A nanobody against an Oscillospiraceae penicillinase repressor

A phenylalanine on a β-strand marks this site on the penicillinase repressor from Oscillospiraceae. Two valines and a glutamate lie just before it in the chain.

Target sequence: MFPTVRKRYVMMTKSEKQIMDLLWSVDEPLSCTEIIQMSGDKTWKDSYVHSLIKSLMKKDLVEVVSFELVSRSYARKFVPKLSKESYYLREYLNENPDNSFIKLFTAYTEQCDHADEIKAIEGVIAQWKADRS

Starting nanobody: QVQLQESGGGLVQAGGSLRLSCAASAAFSRFAHAGWYRQAPGKERAAAAAATSSGYAYAADSVKGRFTISRDNAKNTVYLQMNSLKPEDTAVYYCAALDASDPDQIYWGQGTQVTVSS

In silico complex, binder last:
């Protein structure tokens, strides 16, 4: 999606980023209670977790995947809607219309020794070409 | 009023397979989530497998590798393919969906019995 209006692109706050970093680091859905319990050095009070999650859902960064029965009610379990890599690629592309993945990749290849990873990328490209023939 | 209707339950021998279907009375674009929950005798209802509109698929550890969720958006139907069934999979299976516009609105089906005999 190409941003043409800034009001559609809304940056994460510091507290929202902490929650997203947690969600990206675990390989399982978390409830708000679990997010509170697993968060260290929080920049936010426990009482704010629900509004932070609601904000992240409104930003299309988090979605509900399941429910868990807790006491007498169902608690929503949340996952990232985008991978960490997809999110940061989207941020880079939204930051400036002249940004492109080719510019990122060029910069990566100019850094220090990446020989093993470059060989792996060559394999990905070769497979992509083979699938299209 | 959204309605969810499960089908495909029944009696099956251990090691067998079943395919459950959940048909919705509204377009799947209305839901942020759709999934399968099960309640074994004497236990609480718990998630078995679920899928989101973004394509995330979740399965409980006890069924990973054996249960696969899929969606047919044209038919507004979510499916649960259950393979290598075990007696402990015996439960009432419920379809559930979350309204995309109302995070507190959960729609539940009436349930379908799955019984796995040894």
């Amino acid at each position: 999606m190409f941003p043409t209006v800034r009001k559609r692109y809304v940056m994460m706050t510091k507290s929202e980023k902490q929650i997203m970093d947690l969600l990206w680091s675990v390989d399982e859905p978390l409830s708000c209670t679990e997010i509170i319990q697993m968060s260290g050095d929080k920049t936010w009070k426990d009482s704010y977790v629900h509004s932070l999650i609601k904000s992240l859902m409104k930003k299309d960064l988090v979605e509900v995947v399941s429910f868990e029965l807790v006491s007498r009610s169902y608690a929503r379990k949340f996952v990232p809607k985008l991978s960490k890599e997809s999110y940061y690629l989207r941020e880079y592309l939204n930051e400036n219309p002249d940004n492109s993945f080719i510019k990122l990749f060029t910069a990566y290849t100019e850094q220090c020794d990446h020989a093993d990873e470059i060989k792996a990328i060559e394999g990905v490209i070769a497979q992509w070409k083979a699938d299209r023939s | 009023q959204v309605q969810l209707q499960e089908s495909g339950g029944g009696l099956v021998q251990a090691g067998g397979s079943l395919r459950l279907s959940c048909a919705a009375s509204a377009a799947f674009s209305r839901f942020a989530h759709a999934g399968w929950y099960r309640q074994a005798p004497g236990k609480e209802r718990a998630a078995a497998a679920a899928a989101t509109s973004s394509g995330y698929a979740y399965a409980a550890d006890s069924v990973k590798g054996r249960f696969t969720i899929s969606r047919d958006n044209a038919k507004n139907t979510v499916y649960l393919q259950m393979n290598s069934l075990k007696p402990e999979d015996t439960a009432v299976y419920y379809c559930a969906a979350l309204d995309a516009s109302d995070p507190d609105q959960i729609y539940w089906g009436q349930g379908t019995q799955v019984t796995v005999s040894s």

Numbering runs sequentially along each chain, with no antibody scheme. All structures and binding effects here are computed, not measured.

At the start, binder H33, Y37, L98 and I106 surround target F67. Binder H33 and Y37 also hydrogen-bond to the strand's backbone, while T52 and S54 bond to target E63. Every edit is to the binder.

1. T52S, S53A and L98I leave the binder's predicted hold on the target about as it was. In CDR2, S52 keeps the hydrogen bond to target E63 but loses contact with target V65, and position 53 stays peripheral. In CDR3, I98 retains target F67 and gives up V64. The starting design stays.

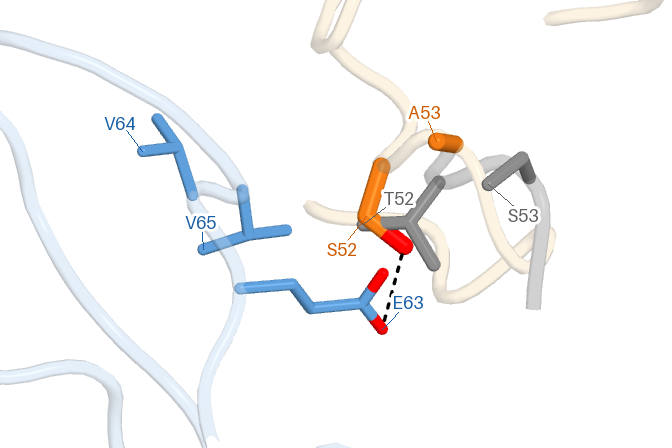
T52S and S53A beside target E63, V64 and V65, with old side chains gray, new ones orange and target residues blue. The close-ups each come from a single predicted structure, whose polar contacts are dashed; a bond that most other predictions lack is treated as absent in the text.

2. Swap in T52S, L98I and P103L, and the nanobody ends up a stronger predicted binder. In CDR3, P103 only grazes target R76, whereas L103 hydrogen-bonds to it through the backbone and lies against target M57 and V64. Since the other two edits also appear in variant 1, leucine's reach and freer backbone are the likely explanation. All three carry forward.

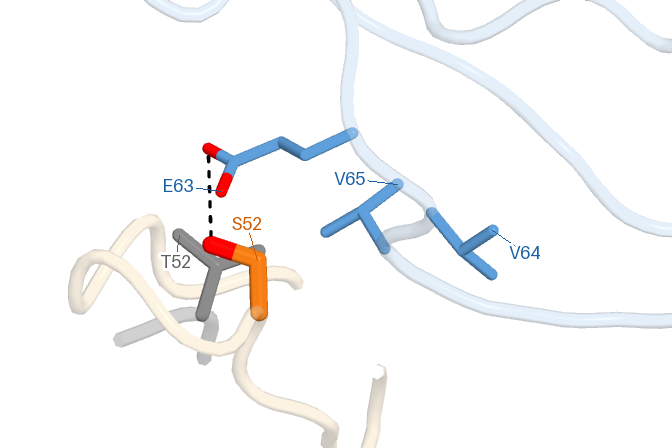
T52S beside target E63, V64 and V65.

3. The modelled affinity of the H33F, I98L variant comes out about even with the best design so far. In CDR1, F33 trades histidine's hydrogen bond to the target V65 backbone for contact with V64, while L98 shifts from target F67 to V64. Gains and losses may cancel, and neither edit is kept.

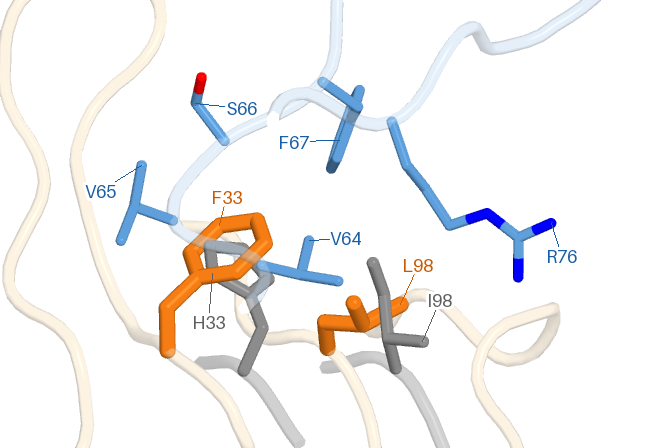
H33F and I98L with target V64 through F67 and R76.

4. H33Y, Y56W, Y58L and I106Y are expected to weaken the complex. The original residues, spread over all three CDRs, cover target V65 through F67, Y74, R76 and V79. Three side chains grow, so crowding is possible, but the variant cannot be placed reliably enough to tell. It is dropped.

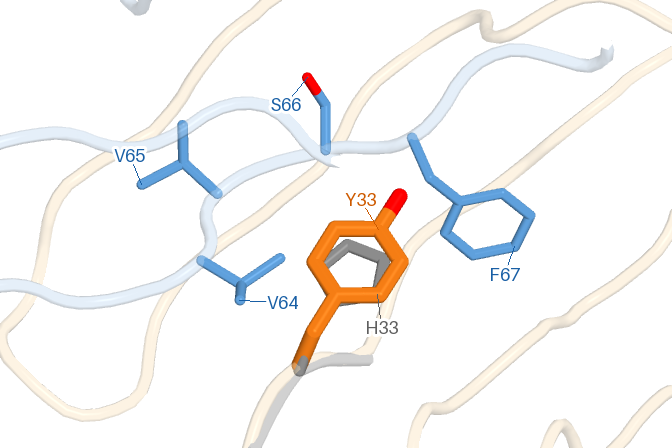
H33Y beside target V64 through F67.

5. With S52N and D104F, the nanobody is predicted to bind far less readily. The edits replace a hydroxyl bonded to target E63 and remove a CDR3 negative charge near target R76. Either could matter, but no dependable bound structure emerges, and both are discarded.

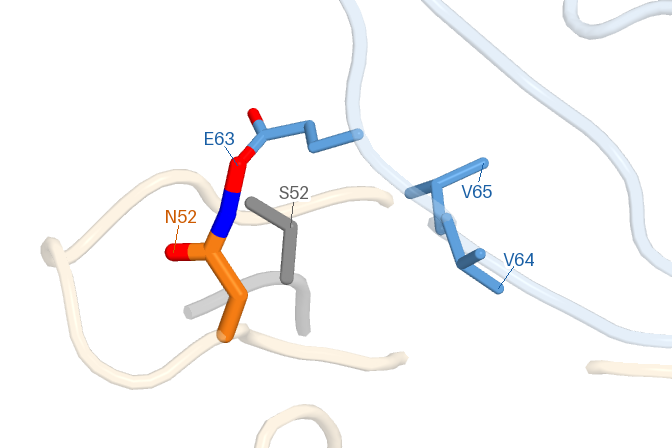
S52N beside target E63, V64 and V65.

6. S54R and Y58Q leave the computed hold far looser than in the best design so far. In CDR2, S54 bonds to target E63 through both side chain and backbone, and Y58 rests on target S66. Arginine might be too long here, or repelled by target K81, though the new geometry is uncertain. Neither edit stays.

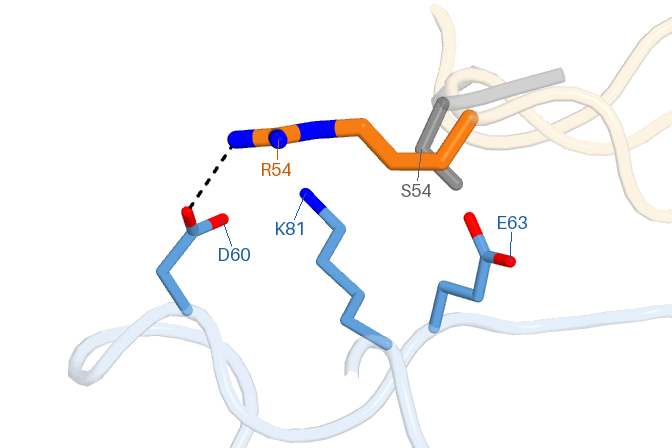
S54R among target D60, E63 and K81.

7. Swap in S52I and Y58F, and the result is a weaker predicted binder. Each edit removes a hydroxyl, and the one on S52 bonds to target E63, which isoleucine's side chain cannot do. That is a plausible cost, with no trustworthy pose to confirm it. The variant is set aside.

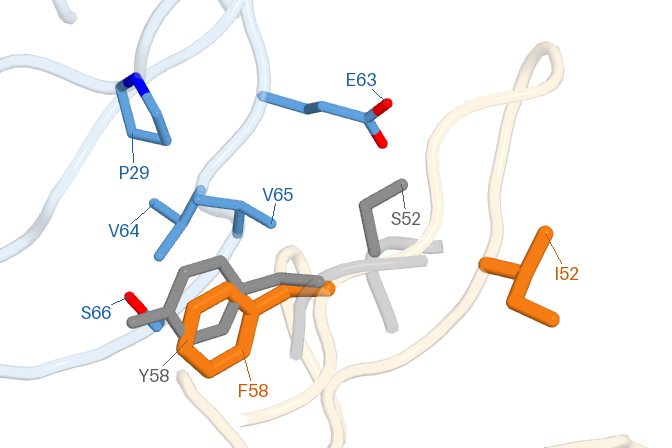
S52I and Y58F with target P29 and E63 through S66.

8. The predicted affinity of the H33G, A34V variant comes out far ahead of the best design so far. Glycine surrenders histidine's hydrogen bond and packing along the target strand, and V34 only brushes target V65. Elsewhere, binder Y58 gains contact with target V65 and a hydrogen bond to S66, although L103 loses its bond to target R76. Less bulk in CDR1 may let the strand settle differently. Both edits carry forward, their effects unseparated.

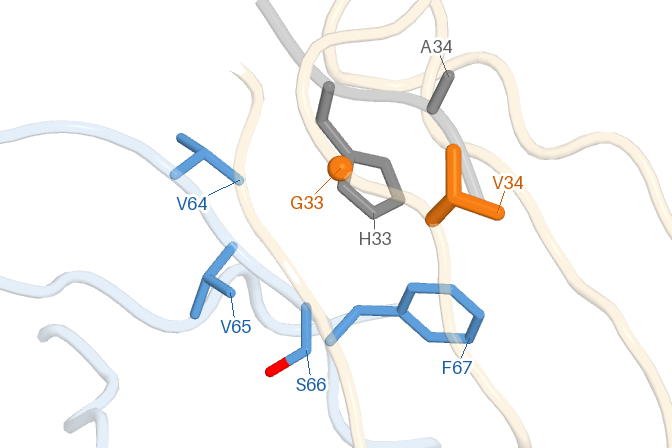
H33G and A34V beside target V64 through F67.

9. A32L, G33Y and Y58H are expected to weaken the complex greatly. Two small CDR1 residues at the edge of the target strand become bulky, and the tyrosine contacting target P29, V65 and S66 is replaced. Crowding would fit, but the variant's placement is unresolved. None of the edits is retained.

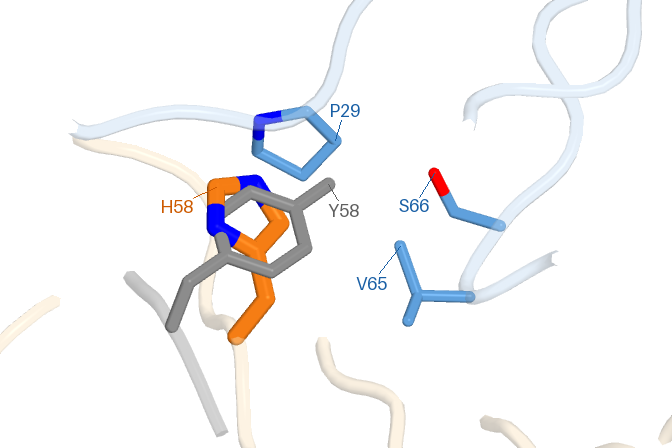
Y58H beside target P29, V65 and S66.

10. With G33R and S53M, the modelled nanobody binds much less readily. G33 and S53 sit just within reach of target V65 and E63, respectively, so long side chains may lack room. Without a credible pose this remains conjecture, and both edits are dropped.

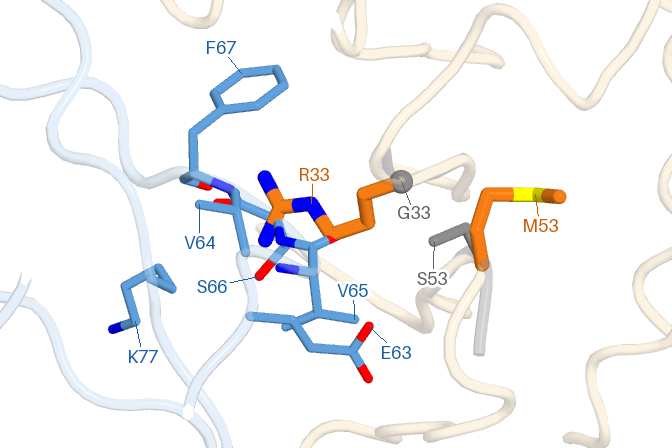
G33R and S53M laid onto the earlier design's pose, with target E63 through F67 and K77.

11. G33T, A50Y and S54I leave the predicted hold far looser. T33 gains a hydrogen bond to the target V65 backbone, and Y50 in CDR2 spreads over target P29, V65 and S66, where alanine makes little contact. However, I54 exchanges the bond to target E63 for contact with K81, and binder Y58 loses its bond to target S66. The added packing apparently cannot compensate, and the variant is discarded.

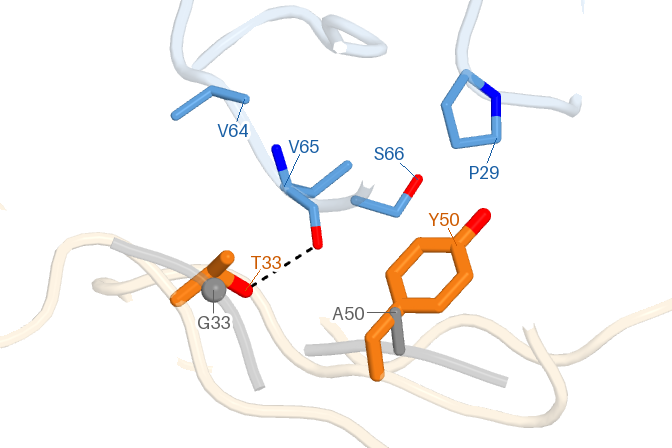
G33T and A50Y with target P29 and V64 through S66.

12. Swap in R30S, G33A, S53A and A57T, and the nanobody ends up a stronger predicted binder. A33 sets a methyl against target V65, which glycine scarcely reaches. Binder A50 and I98 gain contact with target V65 and V64, respectively, and L103 recovers its backbone bond to target R76. The other edited positions make little or no contact before or after, making A33 a plausible but unproven cause. All four carry forward.

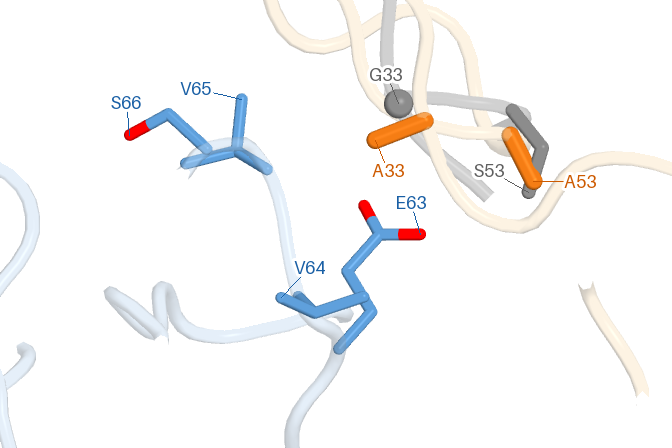
G33A and S53A beside target E63 through S66.

13. The computed affinity of the S52G, I106T variant falls far behind the best design so far. G52 loses serine's hydrogen bond to target E63 and its packing. T106 keeps target F67 but trades Y74 for a hydrogen bond to R76, while binder D104 loses its salt bridge to that arginine. Either loop could account for the drop, and neither edit stays.

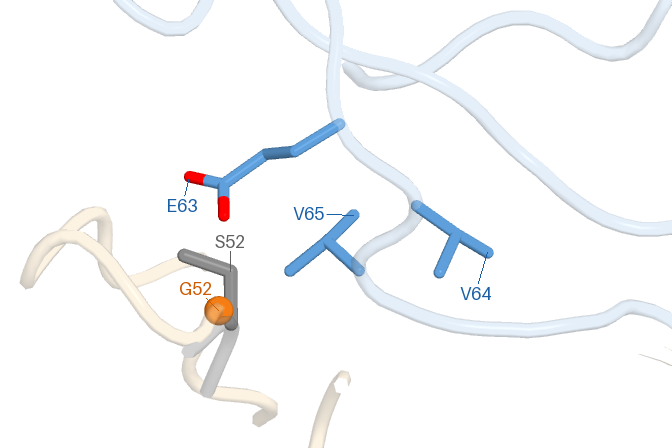
S52G beside target E63, V64 and V65.

14. A50P, Y56D and Y58F are expected to weaken the complex. Y56 covers target V65 and V79, whereas D56 brings a negative charge close to target E63. Repulsion and lost hydrophobic cover probably outweigh the extra contacts made by P50 and F58. The variant is set aside.

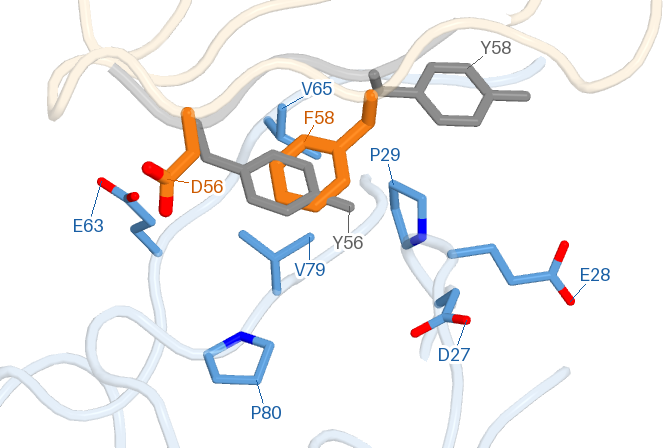
Y56D and Y58F with target residues including P29, E63, V65 and V79.

15. With A33H, V34A and A53S, all returns to starting residues, the nanobody is predicted to bind far less readily. H33 regains its backbone bond to target V65 and its contacts with S66 and F67, while positions 34 and 53 stay marginal. Yet binder A50, I98 and W108 lose target V65, S66 and L69, respectively. As in variant 8, histidine may prop the surfaces apart. The reversions are dropped.

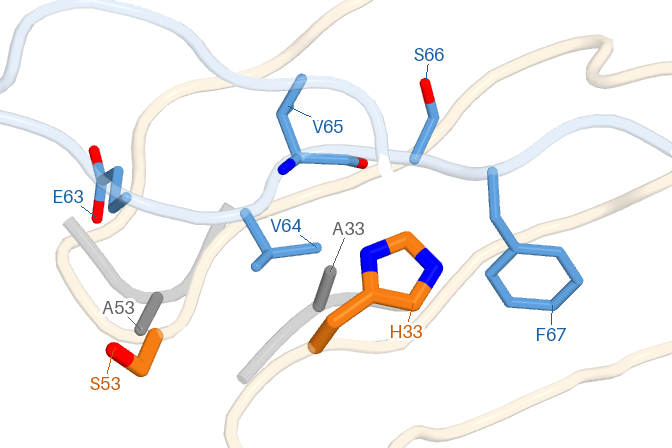
A33H and A53S beside target E63 through F67.

16. A51Y, S54F, Y56M and A96F leave the modelled hold far looser. Aromatic rings replace three small residues, including S54, bonded to target E63, and A96, tucked against target F67. Methionine replaces the ring over target V65 and V79. No reliable pose shows which change matters, and none is kept.

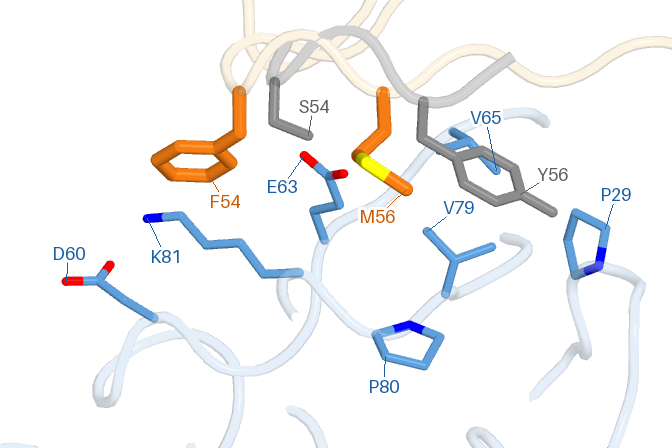
S54F and Y56M with target residues including E63, V65, V79 and K81.

The best design overall is variant 12, predicted to bind far better than the start, with moderate confidence in its modelled interface. It carries R30S, H33A, A34V, T52S, S53A, A57T, L98I and P103L.

Final sequence: QVQLQESGGGLVQAGGSLRLSCAASAAFSSFAAVGWYRQAPGKERAAAAAASASGYTYAADSVKGRFTISRDNAKNTVYLQMNSLKPEDTAVYYCAAIDASDLDQIYWGQGTQVTVSS

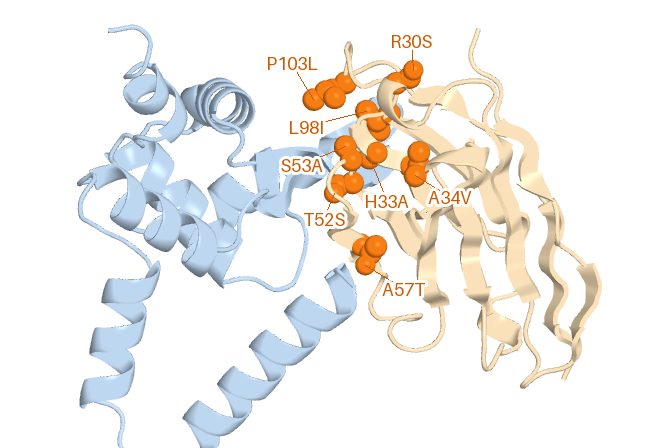
The final complex, with the target pale blue, the binder pale orange and side chains that differ from the start as orange spheres.

The predictions favor a binder that fits closely along the target strand from E63 to F67. Binder Y37, A96, I98, I106 and W108 form a hydrophobic surround for target F67, with Y37 also bonding to its backbone. Target E63 is best met by small hydroxyl side chains at binder positions 52 and 54, while aromatic Y56 covers target V65 and V79. In CDR3, leucine at 103 reaches target M57, and its backbone joins the acidic D104 in holding target R76. In CDR1, the favored pairing is alanine or glycine at 33 with valine at 34, even at the price of a hydrogen bond.

Because every variant combines edits, these preferences are inferences. The predictions argue against bulk at binder position 33, losing the hydroxyl at 52 or 54, and placing a negative charge beside target E63.